# Recognizing a DUF1508 protein with an antibody Fv

A site that mixes positive charges, exposed strand backbone and hydrophobic side chains asks a binder for several kinds of chemistry at once. Such is the site on this target, a DUF1508 domain-containing protein from Bradyrhizobium.

Target sequence: MLLHNPLLHQFPTFEIILRPKGRRWRWRVCSTNGTIVMQGSRSTRNAARYDAHSALFLLLLSTTSSGWPRR

Starting antibody Fv: VH: QVQLPESGPRLVKPSETLSLTCSVSGESISSSYDEWTWIRQHPGKGLEWIGNISSDGDTYYSPSLKTRLTISIDTSKNQFYLRLNSATAADTAVYYCARQPFNKRNDFFFPTGMEVWGQGTTVTVSS VL: DIVMTQSPLSLPVTPGEPASISCRSSQSLLLGGILNFLDWYLQKPGQSPQLLIYLASFRASGVPDRFSGSGSGTYFTLKISRVEAEDVGVYYCMQFLQPPYTFGQGTKVEIK

Folding the sequences together gives this model.
Amino acid sequence: MLLHNPLLHQFPTFEIILRPKGRRWRWRVCSTNGTIVMQGSRSTRNAARYDAHSALFLLLLSTTSSGWPRR
Amino acid sequence: QVQLPESGPRLVKPSETLSLTCSVSGESISSSYDEWTWIRQHPGKGLEWIGNISSDGDTYYSPSLKTRLTISIDTSKNQFYLRLNSATAADTAVYYCARQPFNKRNDFFFPTGMEVWGQGTTVTVSS
Amino acid sequence: DIVMTQSPLSLPVTPGEPASISCRSSQSLLLGGILNFLDWYLQKPGQSPQLLIYLASFRASGVPDRFSGSGSGTYFTLKISRVEAEDVGVYYCMQFLQPPYTFGQGTKVEIK
Repeated sequence: MLLHNPLLHQFPTFEIILRPKGRRWRWRVCSTNGTIVMQGSRSTRNAARYDAHSALFLLLLSTTSSGWPRR
Repeated sequence: QVQLPESGPRLVKPSETLSLTCSVSGESISSSYDEWTWIRQHPGKGLEWIGNISSDGDTYYSPSLKTRLTISIDTSKNQFYLRLNSATAADTAVYYCARQPFNKRNDFFFPTGMEVWGQGTTVTVSS
Repeated sequence: DIVMTQSPLSLPVTPGEPASISCRSSQSLLLGGILNFLDWYLQKPGQSPQLLIYLASFRASGVPDRFSGSGSGTYFTLKISRVEAEDVGVYYCMQFLQPPYTFGQGTKVEIK
């Protein structure tokens, strides 16, 4: 079990929001006050939760070790 | 491709409700992760964000307008709407709708800015 | 509310020369140490706004290479390497970090 990414405590608070939408689960990584930073969907709640945490983790790695991906 | 014509009454009397429609063509409102936005521009002035609606109905409102403001979506008509109650002369403006896409990268969707705008519709609130 | 302040408010230019517009925010727009939630828009005379730059430095689809964005935190710059006549209009920066999303007051770019 990863205890936590220590760099997460040095950044603004992120929120993960999961909501069922029909047969899928929408996930969002939001800034404080609700700006959508990343989103997606998966067929199960657990998969959506995993994606949301993975997306946030990759964002933090990008900000500490590599630049934001270009288009 | 994607087009966002605004429509609605051009003249609104004070205390009445300002109601506008944004008709989306070239893309289905219900099948996207996009954010659908209302922006206005007062005469001779800059741009003011009014609010957003997500395709699933979640809304985000400007605090200064929140108590008078409703943004809604009708996926069957591929339209979203602005309703601003108790209009005053301060609500006179050109009103734009806009689309903020979220682009797929791997399995994640990332925002751009408001890439598509309607042509704008002028609403005058006059006593 | 995050206040966005642009400079200059009026910018006369000669075609072929570079131009630069700055935008300052009352709070940092930097999220996660590298993402700056700052867009640039151009409103040409009689037209709707059009997106030029998103997330401080990424050009929108179809925007010519002469436009570039830079900056981080509270200070941002839009540059036009060689101004063309079609570049006239009002340029706006906008923060998209937190509601209410707010625009700068605009920079009017005009020939001469």

All structures and outcomes described here are computed predictions, not measurements. Antibody residues carry the prefix H: (heavy chain) or L: (light chain), and target residues carry none. Numbering is sequential along each chain. Each round is compared with the reference, the best design up to that point, and its swaps are carried forward only if it becomes the new reference.

## The basic patch and CDR-H3

Round 1 combines H:D56E with H:R105G. In CDR-H2, H:D56 forms salt bridges with K21 and R26, while H:R105 in CDR-H3 has no lasting partner. Computed binding goes down, and the variant cannot be placed reliably on the target. The longer acid may fit poorly, or glycine may loosen CDR-H3.

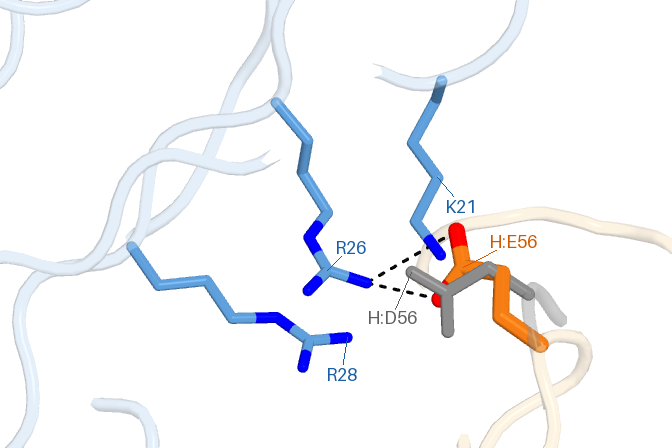
H:D56E near K21, R26 and R28, with the old side chain gray, the new one orange and target residues blue. Each close-up shows one of several predicted models, with close polar atoms joined by dashes; some don't hold up in repeat predictions, and the text doesn't count them.

Round 2 makes H:F102L and L:Y54E. The H:F102 ring in CDR-H3 rests against I36 and Q39, whereas the framework residue L:Y54 makes no regular contact. The calculation disfavors the pair and leaves its geometry uncertain. Leucine may cover the strand less well than a flat ring, though the new charge could also contribute.

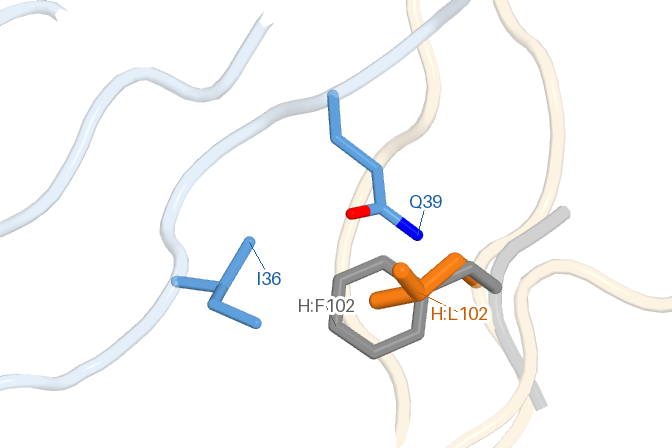
H:F102L beside I36 and Q39.

## CDR-L1 and the hydrophobic surface

Round 3 brings together H:F110L, L:G33N and L:I34G. H:F110 lies against M38 and W68, L:G33 grazes F11, and L:I34 meets T63. The modelled interaction gets weaker, with no dependable arrangement of the complex. Removing one glycine and adding another may reshape CDR-L1, but this cannot be separated from the loss of nonpolar surface.

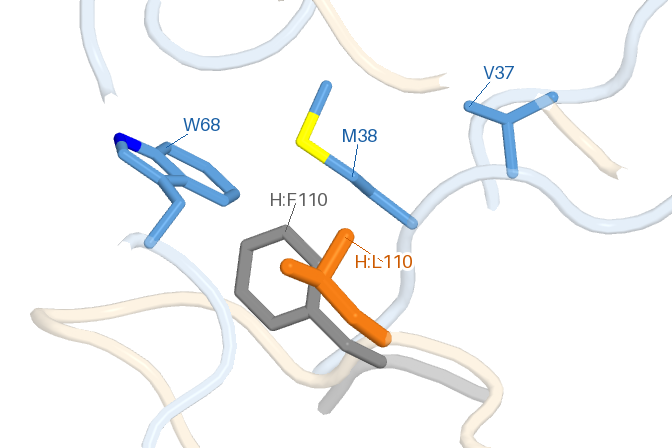
H:F110L with V37, M38 and W68.

Round 4 enlarges neighboring residues through L:L31F and L:G32A. The leucine contacts F14 and S31, and the glycine brushes F11, P12 and F14. Computed binding stays about level. L:F31 now meets F14 and V37, and L:A32 reaches L59, suggesting that extra nonpolar bulk fits here without adding much.

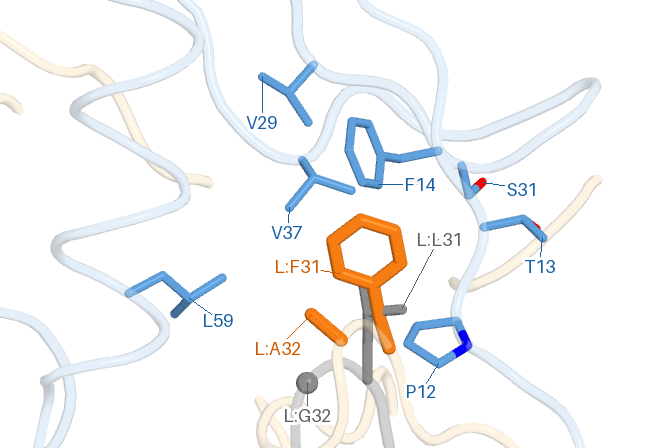
L:L31F and L:G32A among F14, S31, V37 and L59.

Round 5 changes the same residues beside F14, using L:L31V and L:G32D. This combination is predicted to weaken binding, and no clear binding mode emerges. A carboxylate is probably costly to bury in such hydrophobic surroundings, and valine has less reach than leucine.

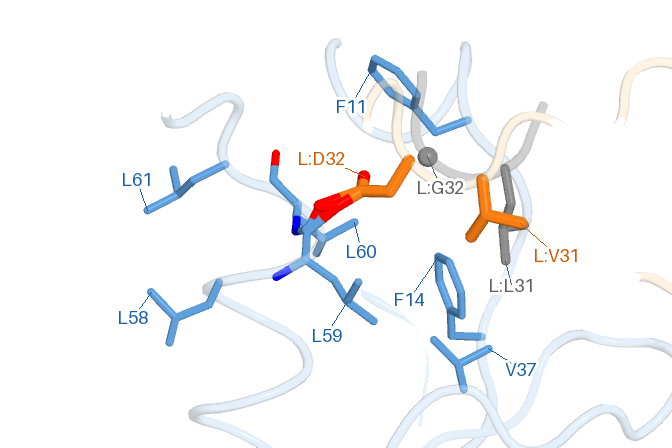
L:L31V and L:G32D near F11, F14, V37 and L59.

## The central strands and their connecting turn

Round 6 introduces H:Y33A, L:G33K and L:F96V. In CDR-H1, H:Y33 covers Q39 and G40, hydrogen-bonds to S41, and bonds to Q39 through its backbone. L:G33 lightly touches F11, and L:F96 in CDR-L3 holds T35 by packing and a backbone hydrogen bond. The set is disfavored by the calculation, which yields no trustworthy complex. Losing the aromatic rings is a plausible cause, although no swap is tested alone.

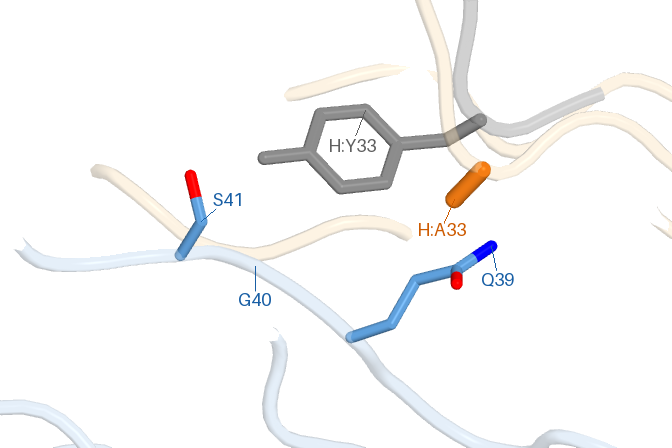
H:Y33A near Q39, G40 and S41, with the variant laid onto the earlier design's pose.

Round 7 alters CDR-L3 with L:Q98L and L:P99S. Both old residues lie against N33 in the target's turn, and the glutamine also hydrogen-bonds to it. The modelled interaction gets stronger, and this design becomes the reference.

L:S99 stays against N33, while L:L98 only skims S31 and T35. New packing joins H:Y60 to I36, L:I34 to W68 and L:Y101 to T35, but T35 loses its contact with L:F37 and its hydrogen bonds to L:F96 and L:Y101. Replacing a rigid proline may let the surrounding interface settle better.

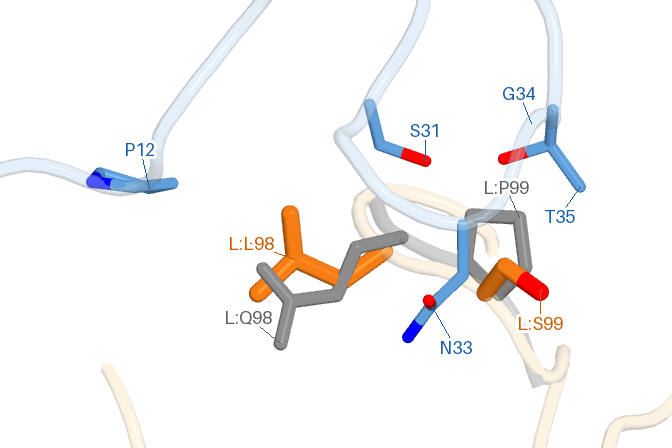
L:Q98L and L:P99S near S31, N33 and T35, with the old binder laid onto the new pose.

Round 8 pairs H:D56E with H:F109R. In this reference H:D56 bridges to R26 and R28, while H:F109 lies on Q39 and shares a backbone-to-backbone hydrogen bond with it. Computed binding falls, and the variant's placement is unresolved. Arginine could in principle keep that bond, so lost ring packing, added positive charge or the longer acid seem likelier causes.

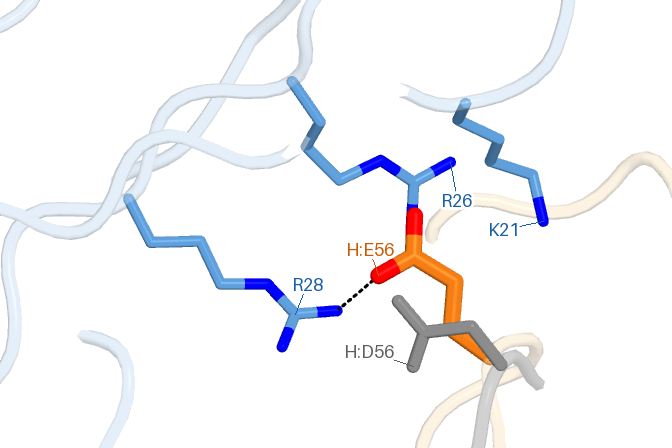
H:D56E alongside K21, R26 and R28.

Round 9 applies H:Y33V, H:F102Y and H:D107R. H:Y33 spans Q39 to S41, H:F102 contacts I36 and Q39, and H:D107 just reaches W27. The swaps are predicted to weaken binding, and there is no reliable structure to explain why. As in round 6, a small side chain at H:33 may leave the strand poorly covered.

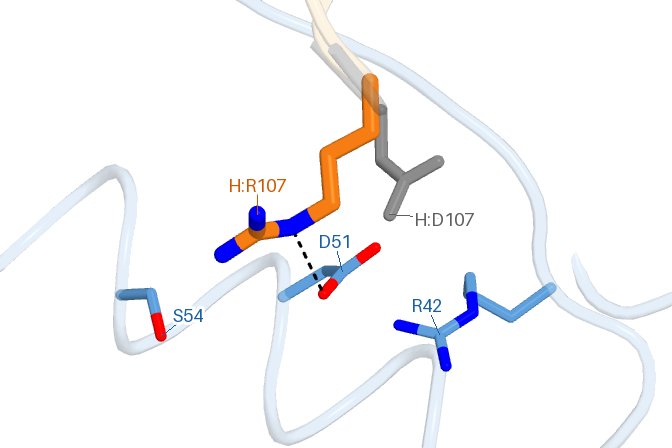
H:D107R near R42, D51 and S54.

Round 10 tests H:S55D with H:F109Y. The serine makes only glancing contact with K21, and the phenylalanine engages Q39 by packing and backbone pairing. The calculation favors this design, making it the reference.

H:D55 forms salt bridges with K21 and R26, H:Y109 preserves the hold on Q39, and H:F108 gains contact with L58. In exchange, H:D56 releases R26, and R28 loses its salt bridge to H:E35 and its hydrogen bond to H:S54. The added acid facing the basic patch is the likelier source of the gain, although the tyrosine may share in it.

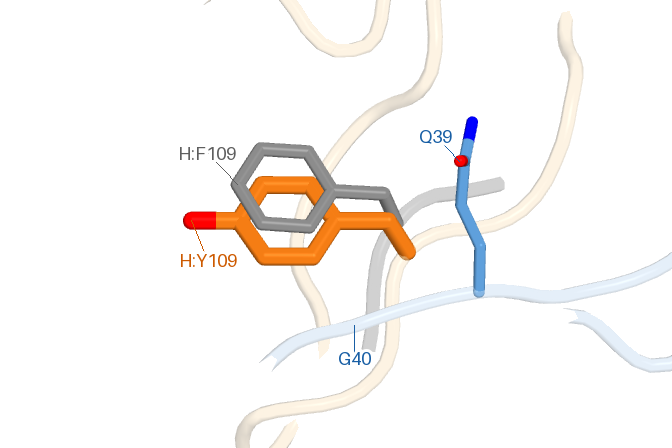
H:F109Y beside Q39 and G40.

## The helix and its hydrophobic neighbors

Round 11 places methionines in CDR-H3 through H:N106M and H:F108M. H:N106 brushes P69 and R71, while H:F108 nestles among W27, M38, P69 and the helix residues D51, A55 and L58. The modelled interaction weakens. H:M106 finds no stable partner, and H:M108 retains only W27 and A55, which suggests that a thin, flexible chain fills this space less well than a ring.

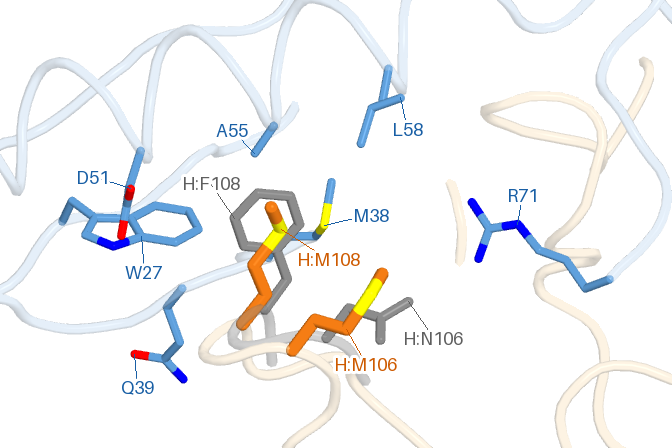
H:N106M and H:F108M with W27, M38, D51, A55, L58 and R71.

Round 12 joins H:S54T to L:L31F. The serine sits at the fringe of R28 and I36, and the leucine contacts F14 and L59. Computed binding drops. H:T54 presses on R28, L:F31 leaves F14 to lie against V37, M38 and L59, and H:P111 loses V37 as the antibody shifts. Since L:L31F is tolerated in round 4, the threonine or the different surroundings may be responsible.

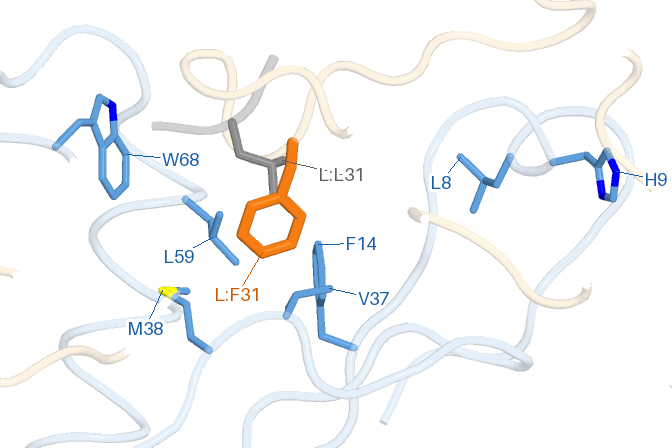
L:L31F among F14, V37, M38 and L59.

## The strand face and its rim

Round 13 makes H:Y33F and H:D107P. The tyrosine covers Q39 and G40 and hydrogen-bonds to S41, while the aspartate has no persistent contact. Predicted binding is essentially unchanged. H:F33 gives up S41 but keeps the packing and the backbone bond to Q39, and adds contact with R26. H:P107 meets D51, as H:F108 trades D51 for S54. The ring at H:33 appears to matter more than its hydroxyl.

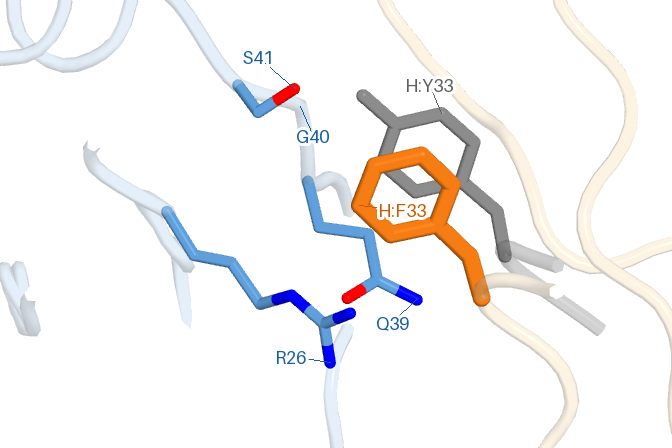
H:Y33F with R26, Q39, G40 and S41.

Round 14 combines H:Y33F with L:A56G and L:Y101H. H:Y33 again lies along Q39 to S41, L:A56 in CDR-L2 has no steady partner, and L:Y101 rests on T35. Computed binding goes up, and the design becomes the reference.

H:F33 behaves as in round 13, L:G56 remains unengaged, and L:H101 both packs against T35 and hydrogen-bonds to it. H:F108 gains W68 while H:P111 loses V37. The compact, polar histidine offers a plausible explanation, though its effect is not isolated.

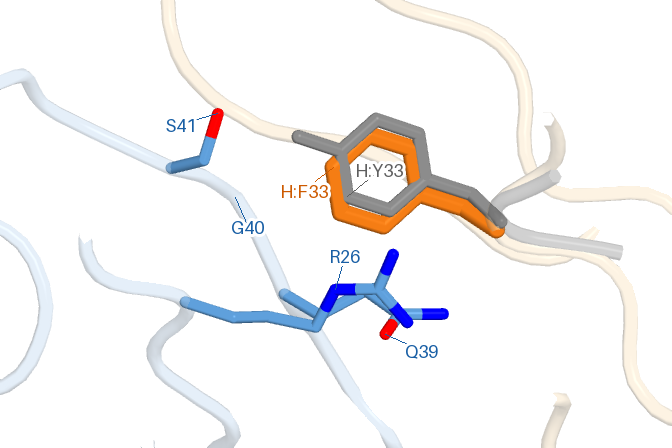
H:Y33F beside R26 and the stretch from Q39 to S41.

Round 15 introduces H:S32E and H:F110L. The serine grazes R26, and the phenylalanine contacts M38 and W68. The modelled interaction holds about steady. H:E32 hydrogen-bonds to S41, while H:L110 keeps M38 but loses W68. The changes may offset each other, or both may be minor.

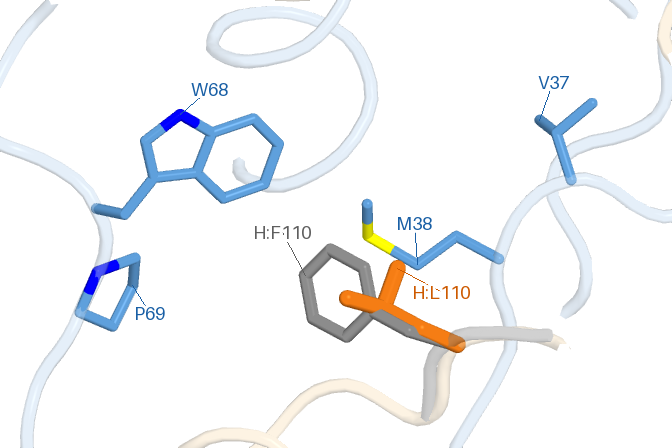
H:F110L near V37, M38, W68 and P69.

## The surroundings of R28

Round 16 pairs H:S54D with H:D107P. H:S54 lightly touches R28 and I36, and H:D107 now sits near the like charge of D51. The calculation shows no clear preference. H:P107 packs against D51, H:D54 bridges to R28 and H:D56 gains K21, but H:D58 loses its bridge to R28. Another acid here seems to redistribute the ion pairs without net benefit.

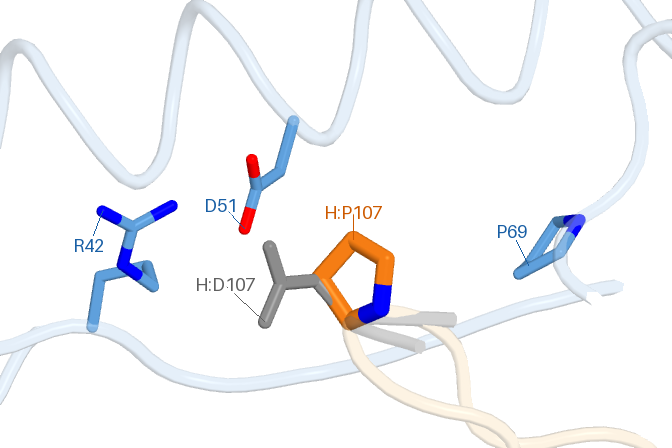
H:D107P with R42, D51 and P69.

Round 17 puts aromatic rings into CDR-H1 with H:S32Y and H:E35F. The serine skims R26, and the glutamate lies against I36. Computed binding goes down sharply. H:Y32 meets K21, H:F35 still contacts I36, H:D56 bridges to R26 and L:S99 hydrogen-bonds to T35. These contacts do not explain so large a loss. One possibility is that a bulky ring in place of an acid near R28 upsets both fit and charge balance.

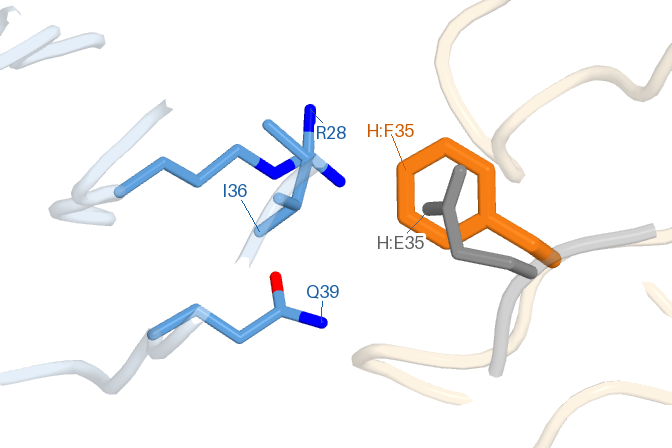
H:E35F among R28, I36 and Q39.

Round 18 applies H:D56R and L:L35N. The aspartate forms a salt bridge with R28, and the leucine loosely borders M38, L59 and W68. The pair is predicted to weaken binding. H:R56 only brushes P20 and R28, and L:N35 keeps just a faint contact with W68. Packing rearranges elsewhere, with H:Y60 moving from I36 to T35 and H:F108 losing W68. Charge reversal beside the basic patch and a polar amide beside hydrophobic residues may both be costly.

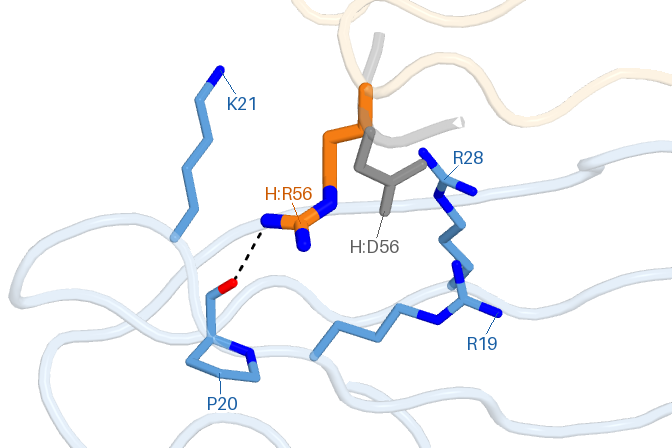
H:D56R near R19, P20, K21 and R28.

## The whole interface

The best design is that of round 14, carrying H:Y33F, H:S55D, H:F109Y, L:A56G, L:Q98L, L:P99S and L:Y101H. Its computed binding is far stronger than that of the start, and its interface is predicted with moderate confidence.

Final antibody Fv: VH: QVQLPESGPRLVKPSETLSLTCSVSGESISSSFDEWTWIRQHPGKGLEWIGNISDDGDTYYSPSLKTRLTISIDTSKNQFYLRLNSATAADTAVYYCARQPFNKRNDFYFPTGMEVWGQGTTVTVSS VL: DIVMTQSPLSLPVTPGEPASISCRSSQSLLLGGILNFLDWYLQKPGQSPQLLIYLGSFRASGVPDRFSGSGSGTYFTLKISRVEAEDVGVYYCMQFLLSPHTFGQGTKVEIK

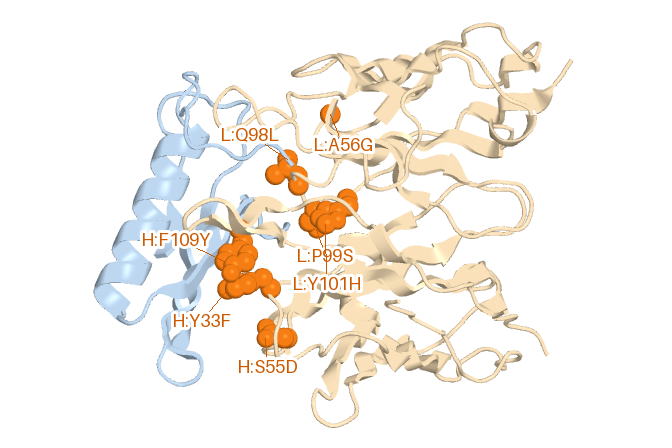
The whole final complex, with the target pale blue, the binder pale orange and side chains that differ from the start as orange spheres.

The predictions favor short acids at H:55, H:56 and H:58, facing R19, K21, R26 and R28. They favor aromatic rings at H:33, H:102 and H:109 around Q39, supported by backbone hydrogen bonds from H:33 and H:109, and a phenylalanine at H:108 between W27 and the helix. On the light chain, the preferred arrangement has nonpolar CDR-L1 residues toward F14, L59 and W68, with leucine at L:98, serine at L:99 and histidine at L:101 along the turn from N33 to T35. There appears to be some latitude for proline at H:107 and leucine at H:110.

The calculation disfavors designs that shrink H:33 to alanine or valine, remove the ring at H:108 or H:109, lengthen the acid or reverse the charge at H:56, or bring polar side chains into the hydrophobic stretch of CDR-L1. It most strongly disfavors the pair of rings at H:32 and H:35. Because every swap comes with at least one other, these preferences at single positions remain inferences.